Reshaping a nanobody against the copper chaperone PCu(A)C

The site on PCu(A)C, a copper chaperone from an unclassified Leucobacter, posed a problem of mixed chemistry. Its strands offered greasy side chains interspersed with polar ones, while neighbouring loops carried both positive and negative charges. A binder had to cover the greasy parts without depriving polar groups of partners.

The target sequence, possibly one domain of the protein, was: MLHLEHGWVRAGRDDVTGFFGTLHNSSGLEITVRGGRSPAANAVELHDIIQQHDGRKQMTQLANGITIPAQGSITLAPGGLHGMLIGLDHRLNDGERVQIALETNTAHVELTLTARRRPPTTSL

The starting nanobody was: EVQLVESGGGLVQAGGSLRLFCAASGFTASIYYMAWLRQAPGKRREWVALIAEDGTTWYADSVKDRFTISRDNAKNTVSLQMNSLKPEDTAIYFCARPNIDTSTLWGQGTQVTVSS

Folding the sequences together gives this model.
């Protein structure tokens, strides 16, 4: 099964925002996440920062999704591979709970993430 | 220096049309998500249109089928065509480059006033 460890959504944006955390695949089968849906946004997409041929770095949608090996994990983090909520229906407040359904090659995976202005890994 | 400058705002009668332009300088707009947002008096700022680097577009329900976002990569500009304007479309319109990791880059805004 997929679950998201240390999941969070960046608060304080009006139009698009990112969501982050570590996706763990505890199943015996490879899982591909192709995108998702959320009542808080018009679209849910997966993006990465890709180095272009000319050396520039560019944020690019992963149209074929991300693949997580059996018993493996993948990290979504600011500045790298990440999820996006596009076309927010309202500005997310700090502490607000956000529902995201990931669409995979096997089943939809329901997530509840908390909106934060800063990454939640530091309590002090 | 990176910068967004809006133009094309003004006074227009209800039912009319107006086209806004956003000139980007100091960066290539075609490789980013670009947005138009608006803020009416006494209201919070809201997005109205988004365009992705691959040309995919999204619209707020309140403007869907009336507004069209587009991009001219040769001129490094983003446009908002606004048709069938209503008094509730009266607002300051902002061009923006959203960013999930850093601050959003904003233009100065351009006033659109729709009279009945």
């Amino acid at each position: 099964m997929l679950h998201l460890e240390h999941g969070w959504v960046r608060a304080g944006r009006d139009d698009v925002t990112g969501f982050f955390g570590t996706l763990h695949n505890s199943s015996g089968l490879e899982i591909t996440v192709r995108g998702g849906r959320s009542p808080a946004a018009n679209a849910v997409e997966l993006h990465d920062i890709i180095q272009q041929h000319d050396g520039r770095k560019q944020m690019t949608q992963l149209a074929n999704g991300i693949t997580i090996p059996a018993q493996g994990s993948i990290t979504l983090a600011p500045g790298g591979l990440h999820g996006m909520l596009i076309g927010l229906d309202h500005r997310l407040n700090d502490g607000e709970r956000v529902q995201i359904a990931l669409e995979t090659n096997t089943a939809h995976v329901e997530l509840t993430l908390t909106a934060r202005r800063r990454p939640p890994t530091t309590s002090l | 220096e990176v910068q967004l400058v809006e133009s094309g705002g003004g006074l227009v009668q209800a039912g009319g049309s107006l086209r806004l332009f956003c000139a980007a300088s100091g960066f290539t707009a075609s490789i980013y998500y670009m947005a138009w947002l608006r803020q009416a008096p006494g209201k919070r700022r809201e997005w109205v249109a988004l365009i992705a680097e691959d040309g995919t577009t999204w619209y707020a329900d309140s403007v869907k089928d009336r507004f069209t976002i587009s991009r001219d990569n040769a001129k490094n500009t983003v446009s908002l065509q606004m048709n069938s304007l209503k008094p509730e479309d009266t607002a300051i319109y902002f061009c923006a480059r959203p960013n999930i990791d850093t601050s959003t880059l904003w233009g100065q805004g351009t006033q659109v006033t729709v009279s009945s």

All structures and binding outcomes here were computed, and none was tested experimentally. Numbering runs sequentially along each chain, without an antibody scheme. Every edit was made in the binder, and each variant was compared with the parent sequence, meaning the best design up to that point.

Let's talk about E53N. Glu53, in CDR2, only grazed the target's stretch from Gln58 to Gln61. The edit was predicted to help binding greatly. Asn53 hydrogen-bonded to the backbone of the target's Met59, and the binder's Tyr33 and Leu37 gained packing. A short, neutral amide probably suited that backbone better than a long acid. E53N entered the parent sequence.

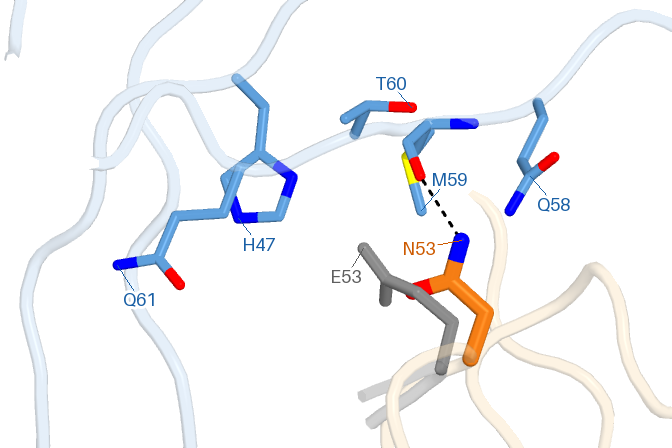
E53N near the target's Gln58 to Gln61, with the old side chain gray, the new one orange and target residues blue. Only one of the repeated predictions is pictured each time, with dashes for its possible hydrogen bonds; only those that persist from model to model count as bonds in the text.

P98I replaced a CDR3 proline that rested on the target's Asp15 and Val16. With it, the binder was predicted to grip far worse. Ile98 kept only Val16, and the salt bridge from the binder's Arg45 to the target's Asp14 disappeared. Proline's rigid ring may have held the loop in shape.

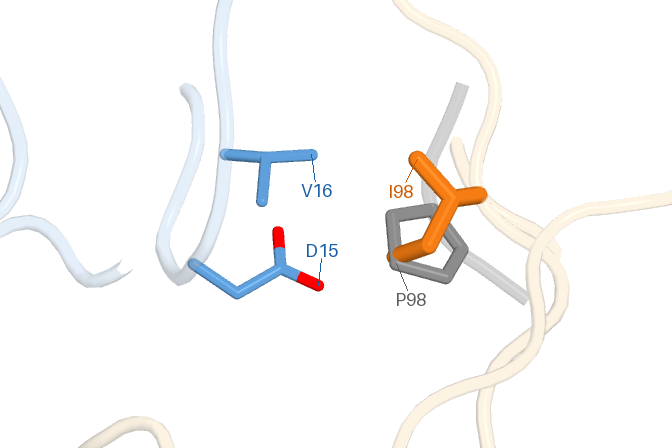
P98I beside the target's Asp15 and Val16.

D54G removed a CDR2 side chain that brushed the target's Gln61. According to the prediction, this variant bound worse than the parent sequence. Gly54 made no lasting contact, and despite new packing elsewhere, the binder's Tyr33 and Arg45 lost their bonds to the target's Glu45 and Asp14. Glycine's flexibility perhaps unsettled the fit.

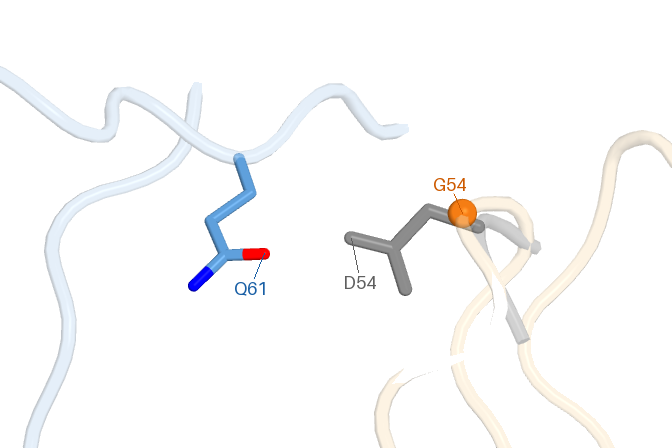
D54G near the target's Gln61.

I100L altered a CDR3 residue that lay against the target's Thr17, Gly18, Phe20, Met59 and His82, its backbone bonding to Arg10 and Arg13. Predicted binding after the edit was sharply reduced, and no reliable complex emerged. Leucine is just as greasy but branches farther from the backbone, so this pocket probably selected for shape.

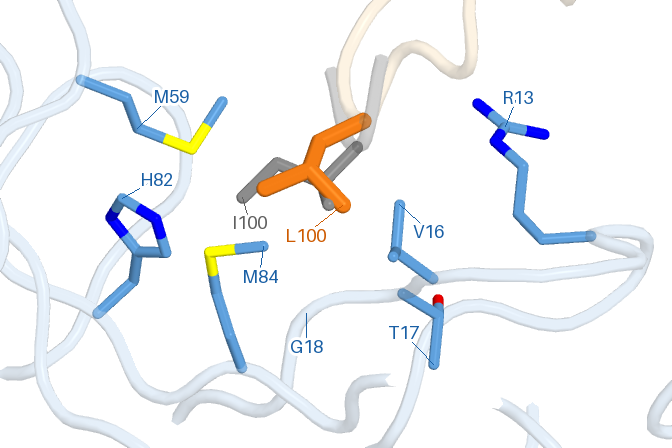
I100L among the target's Val16, Thr17, Gly18, Met59 and His82.

Y33N changed a CDR1 tyrosine that hydrogen-bonded to the target's Glu45 and His47 and packed against His47, Met59 and Met84. Affinity was expected to decrease steeply. The variant could not be placed on the target with confidence. Asparagine was likely too short to reach those polar partners, and it had no ring for packing.

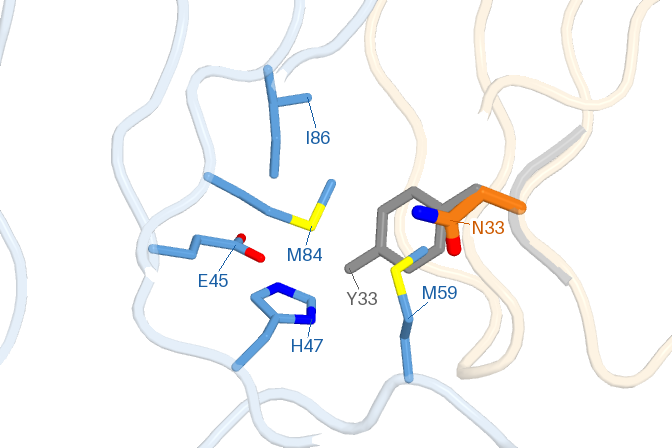
Y33N, laid onto the parent's pose, with the target's Glu45, His47, Met59 and Met84.

T104N replaced a CDR3 threonine that hardly reached the target's Arg13. With it in place, predicted binding rose. Asn104 hydrogen-bonded to the target's Asp15, plausibly because its amide reached farther. The binder's Gly26, Ile31 and Tyr32 also gained contacts with the target's Arg56 or Gln58, although Asn53 lost its bond and some packing lapsed. T104N joined E53N in the parent sequence.

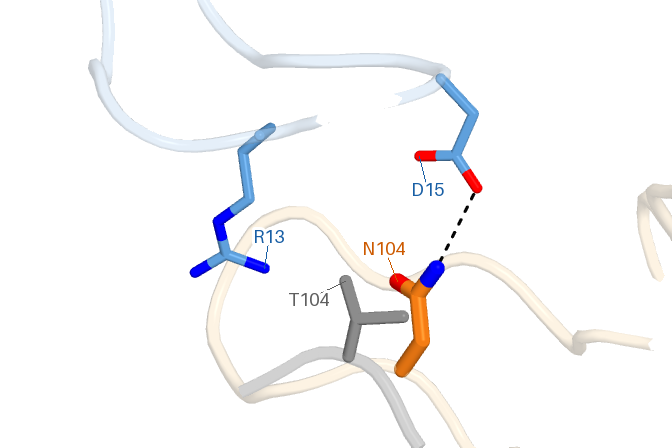
T104N beside the target's Arg13 and Asp15.

Consider T102S, at a CDR3 threonine whose backbone bonded to the target's Arg13. It left modelled binding about the same and was not kept. Ser102 made the same bond, suggesting that threonine's methyl group contributed little.

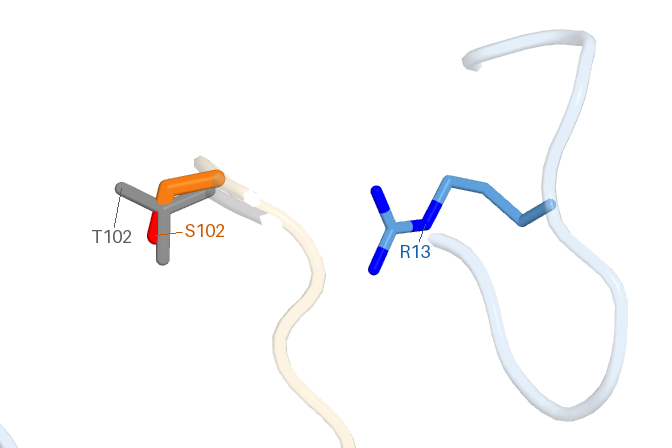
T102S beside the target's Arg13.

W58Y exchanged a CDR2 tryptophan lying on the target's Asn42, Ala43 and Ile86. The binder was predicted to grip about as well as before. Tyr58 gave up Asn42 but hydrogen-bonded to the target's Glu45, so a new polar contact may have offset the smaller ring. The parent sequence retained tryptophan.

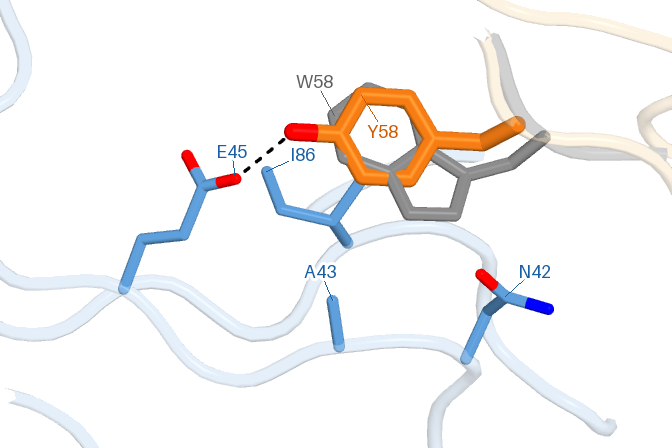
W58Y with the target's Asn42, Ala43, Glu45 and Ile86.

I31W enlarged a CDR1 residue that met the target's Gln58 through both packing and a backbone hydrogen bond. The variant was computed to bind worse than the parent sequence. Trp31 leaned on the target's Arg56 instead, and the binder's Tyr32 also lost Gln58. The bulky ring apparently disturbed this edge of the interface.

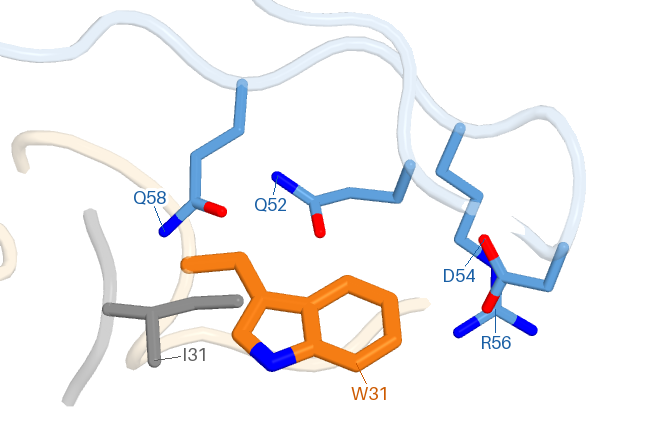
I31W near the target's Gln52, Arg56 and Gln58.

Y32N replaced the adjacent tyrosine, which packed against the target's Gln58. Predicted binding afterwards was much reduced. Asn32 touched the target's Met59 and bonded to its backbone, but the binder's Gly26 and Ile31 lost their hold on Arg56 and Gln58. The ring had probably braced CDR1, and a new hydrogen bond did not compensate.

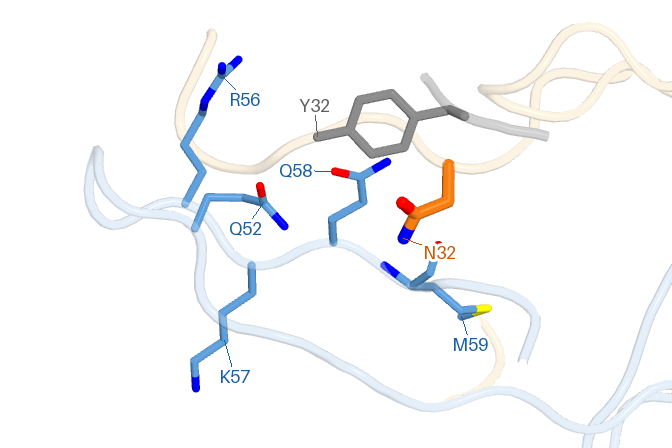
Y32N near the target's Arg56, Gln58 and Met59.

Y32G/L50K/P98M changed residues that packed against the target's Gln58, Val16 and Asp15, respectively. Affinity was expected to drop severely, and the modelling found no dependable arrangement. Losing a ring, burying a charge or loosening CDR3 could each have contributed, but their effects could not be separated.

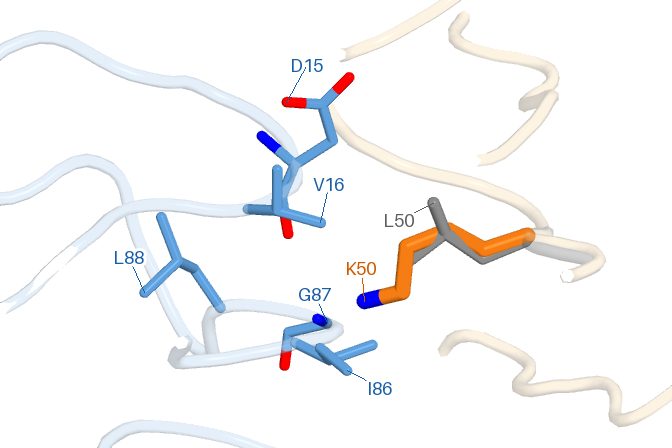
L50K, laid onto the parent's pose, near the target's Asp15, Val16 and Ile86.

I31D/W58Y/D101F combined edits across the CDRs. Ile31 had contacted the target's Gln58, and Trp58 its Asn42, Ala43 and Ile86. Asp101 had formed a salt bridge with the target's Arg10, touched Pro78 and bonded to the Gly79 backbone. Predicted binding stayed level, and the edits were not kept. Asp31 retained only its backbone bond, Tyr58 again reached the target's Glu45, and Phe101 spread over Phe20, Ile49, Met59, Pro78, Gly79 and His82. Gains and losses may have cancelled.

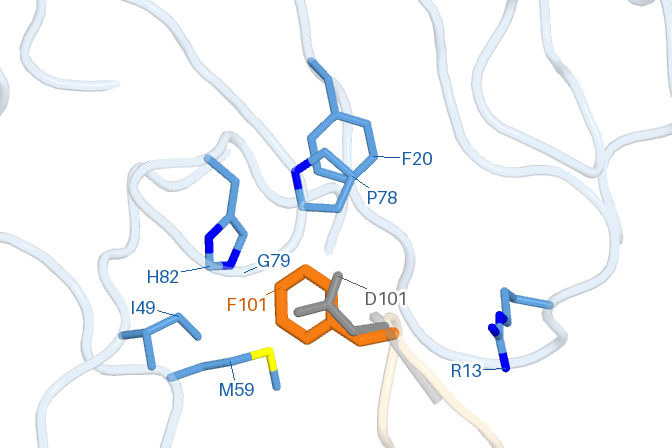
D101F among the target's Phe20, Ile49, Met59, Pro78, Gly79 and His82.

Take L50Y, at the CDR2 leucine resting on the target's Val16. It was predicted to hurt binding badly, leaving no convincing pose. This spot seemed to need a compact nonpolar side chain, which would also fit the earlier result with the variant containing lysine.

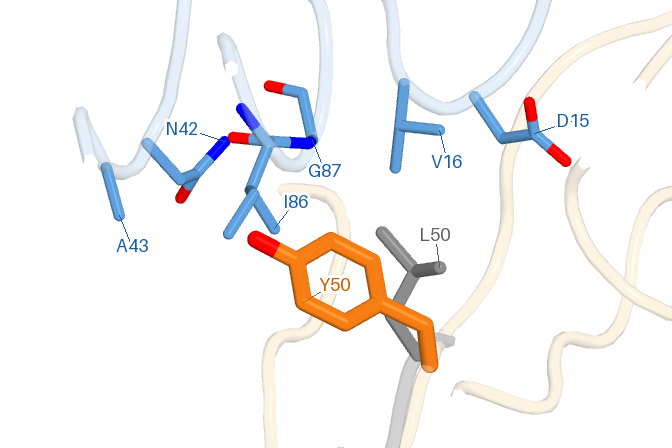
L50Y, laid onto the parent's pose, near the target's Val16, Ile86 and Gly87.

Y33F removed the hydroxyl from the tyrosine that bonded to the target's Glu45 and His47. The modelled grip became far worse. Phe33 packed against the target's His47, Met59, Met84 and Ile86, but the hydrogen bonds vanished, along with several neighbouring CDR1 contacts. Together with Y33N, this suggested that the site needed a hydroxyl held at the ring's full reach.

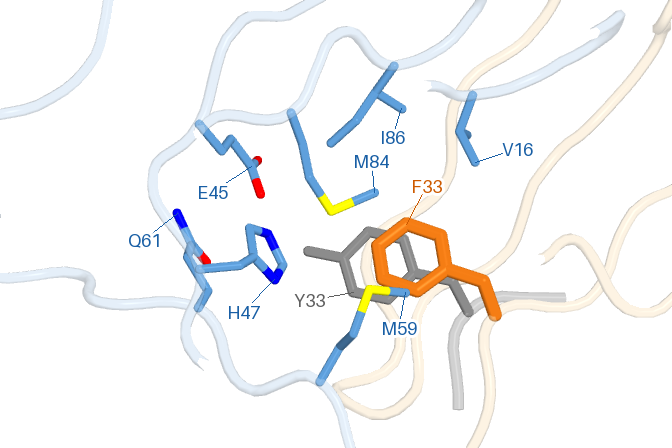
Y33F with the target's Glu45, His47, Met59, Met84 and Ile86.

I31K put a positive charge where isoleucine had packed against and bonded to the target's Gln58. The prediction placed this variant far below the parent sequence. Lys31 kept the backbone bond but not the packing. Since aspartate had also lost that packing in a variant that held level, repulsion from the target's nearby Arg56 may have mattered, though the contacts did not establish it.

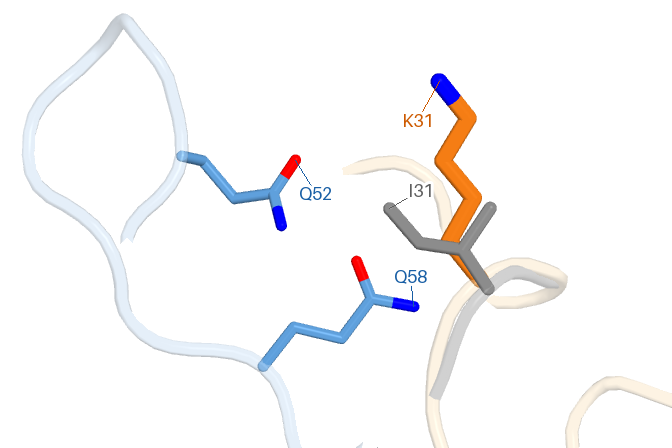
I31K beside the target's Gln52 and Gln58.

A35V enlarged an alanine that scarcely met the target's Asp15. Predicted binding was essentially unchanged, so alanine stayed. Val35 packed against Asp15, but a greasy touch on a charged residue probably offered little.

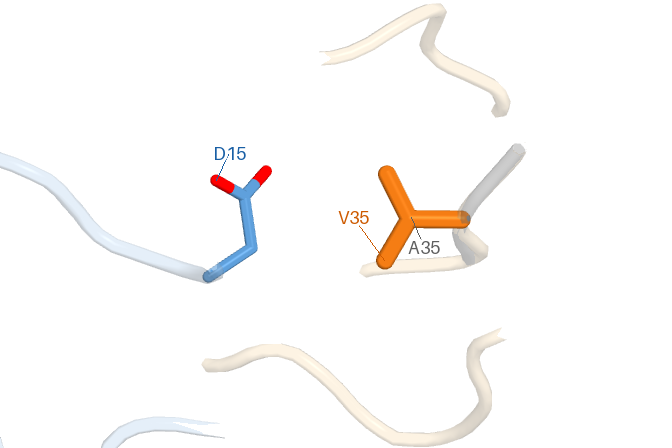
A35V beside the target's Asp15.

N99D/D101F/S103D reworked CDR3. Asn99 had bonded through its backbone to the target's Arg13, which Ser103 only skimmed, while Asp101 had engaged Arg10, Pro78 and Gly79. Affinity was expected to increase. Asp99 kept the backbone bond, Asp103 had no stable partner, and Phe101 covered the target's Ile49, Met59, Pro78, Gly79 and His82. The binder's Asn104 gained a bond to Arg13, while Ile100 lost one and shifted its packing. Wider nonpolar burial and added negative charge near the target's arginines may both have helped, but no edit was tested alone. The whole set was carried forward.

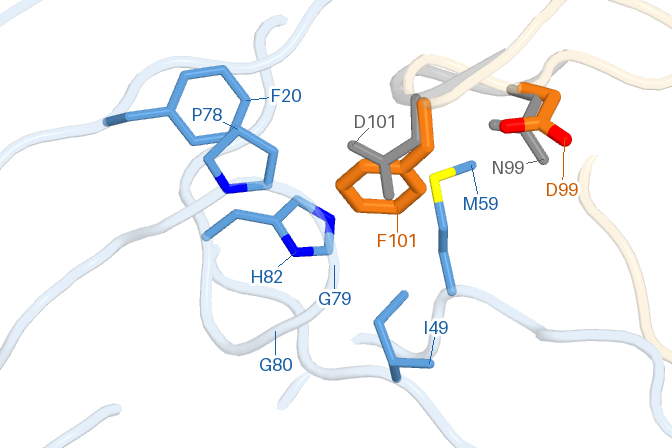
D101F and N99D with the target's Ile49, Met59, Pro78, Gly79 and His82.

The best design overall carried E53N/N99D/D101F/S103D/T104N. It had a confidently modelled interface and was predicted to bind far better than the starting nanobody.

Its sequence was: EVQLVESGGGLVQAGGSLRLFCAASGFTASIYYMAWLRQAPGKRREWVALIANDGTTWYADSVKDRFTISRDNAKNTVSLQMNSLKPEDTAIYFCARPDIFTDNLWGQGTQVTVSS

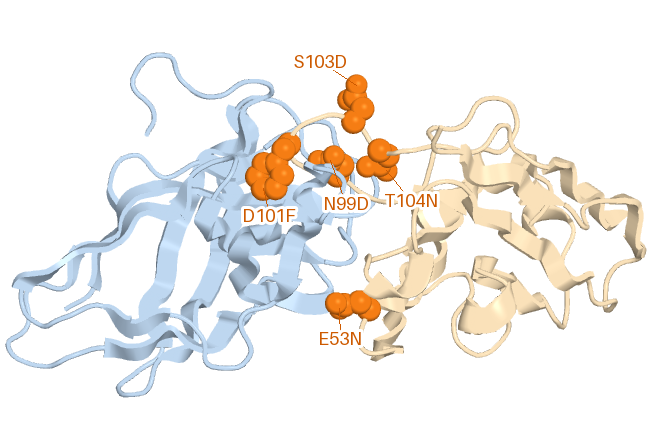
The final complex, with the target pale blue, the binder pale orange and side chains that differ from the start as orange spheres.

For this target, the predictions favored a closely fitted core. In the binder, that meant Tyr33 offering its hydroxyl to the target's Glu45 and His47, Ile100 filling the pocket by Met59 and His82, compact Leu50 on Val16, and rigid Pro98 against Asp15. The binder's Ile31 and Tyr32 held the target's Gln58, while framework residues Arg45 and Trp47 met Asp14 and the surface around Gly87.

Gains came at lightly engaged positions, with asparagines at binder positions 53 and 104, and from Phe101 accompanied by aspartates at 99 and 103. Position 58 accepted either tryptophan or tyrosine, and positions 35 and 102 tolerated small substitutions. The predictions argued against bulk or positive charge at 31, bulk at 50, glycine at 54 and loss of the ring at 32. At 33 and 100, they disfavored even the closest chemical substitutes.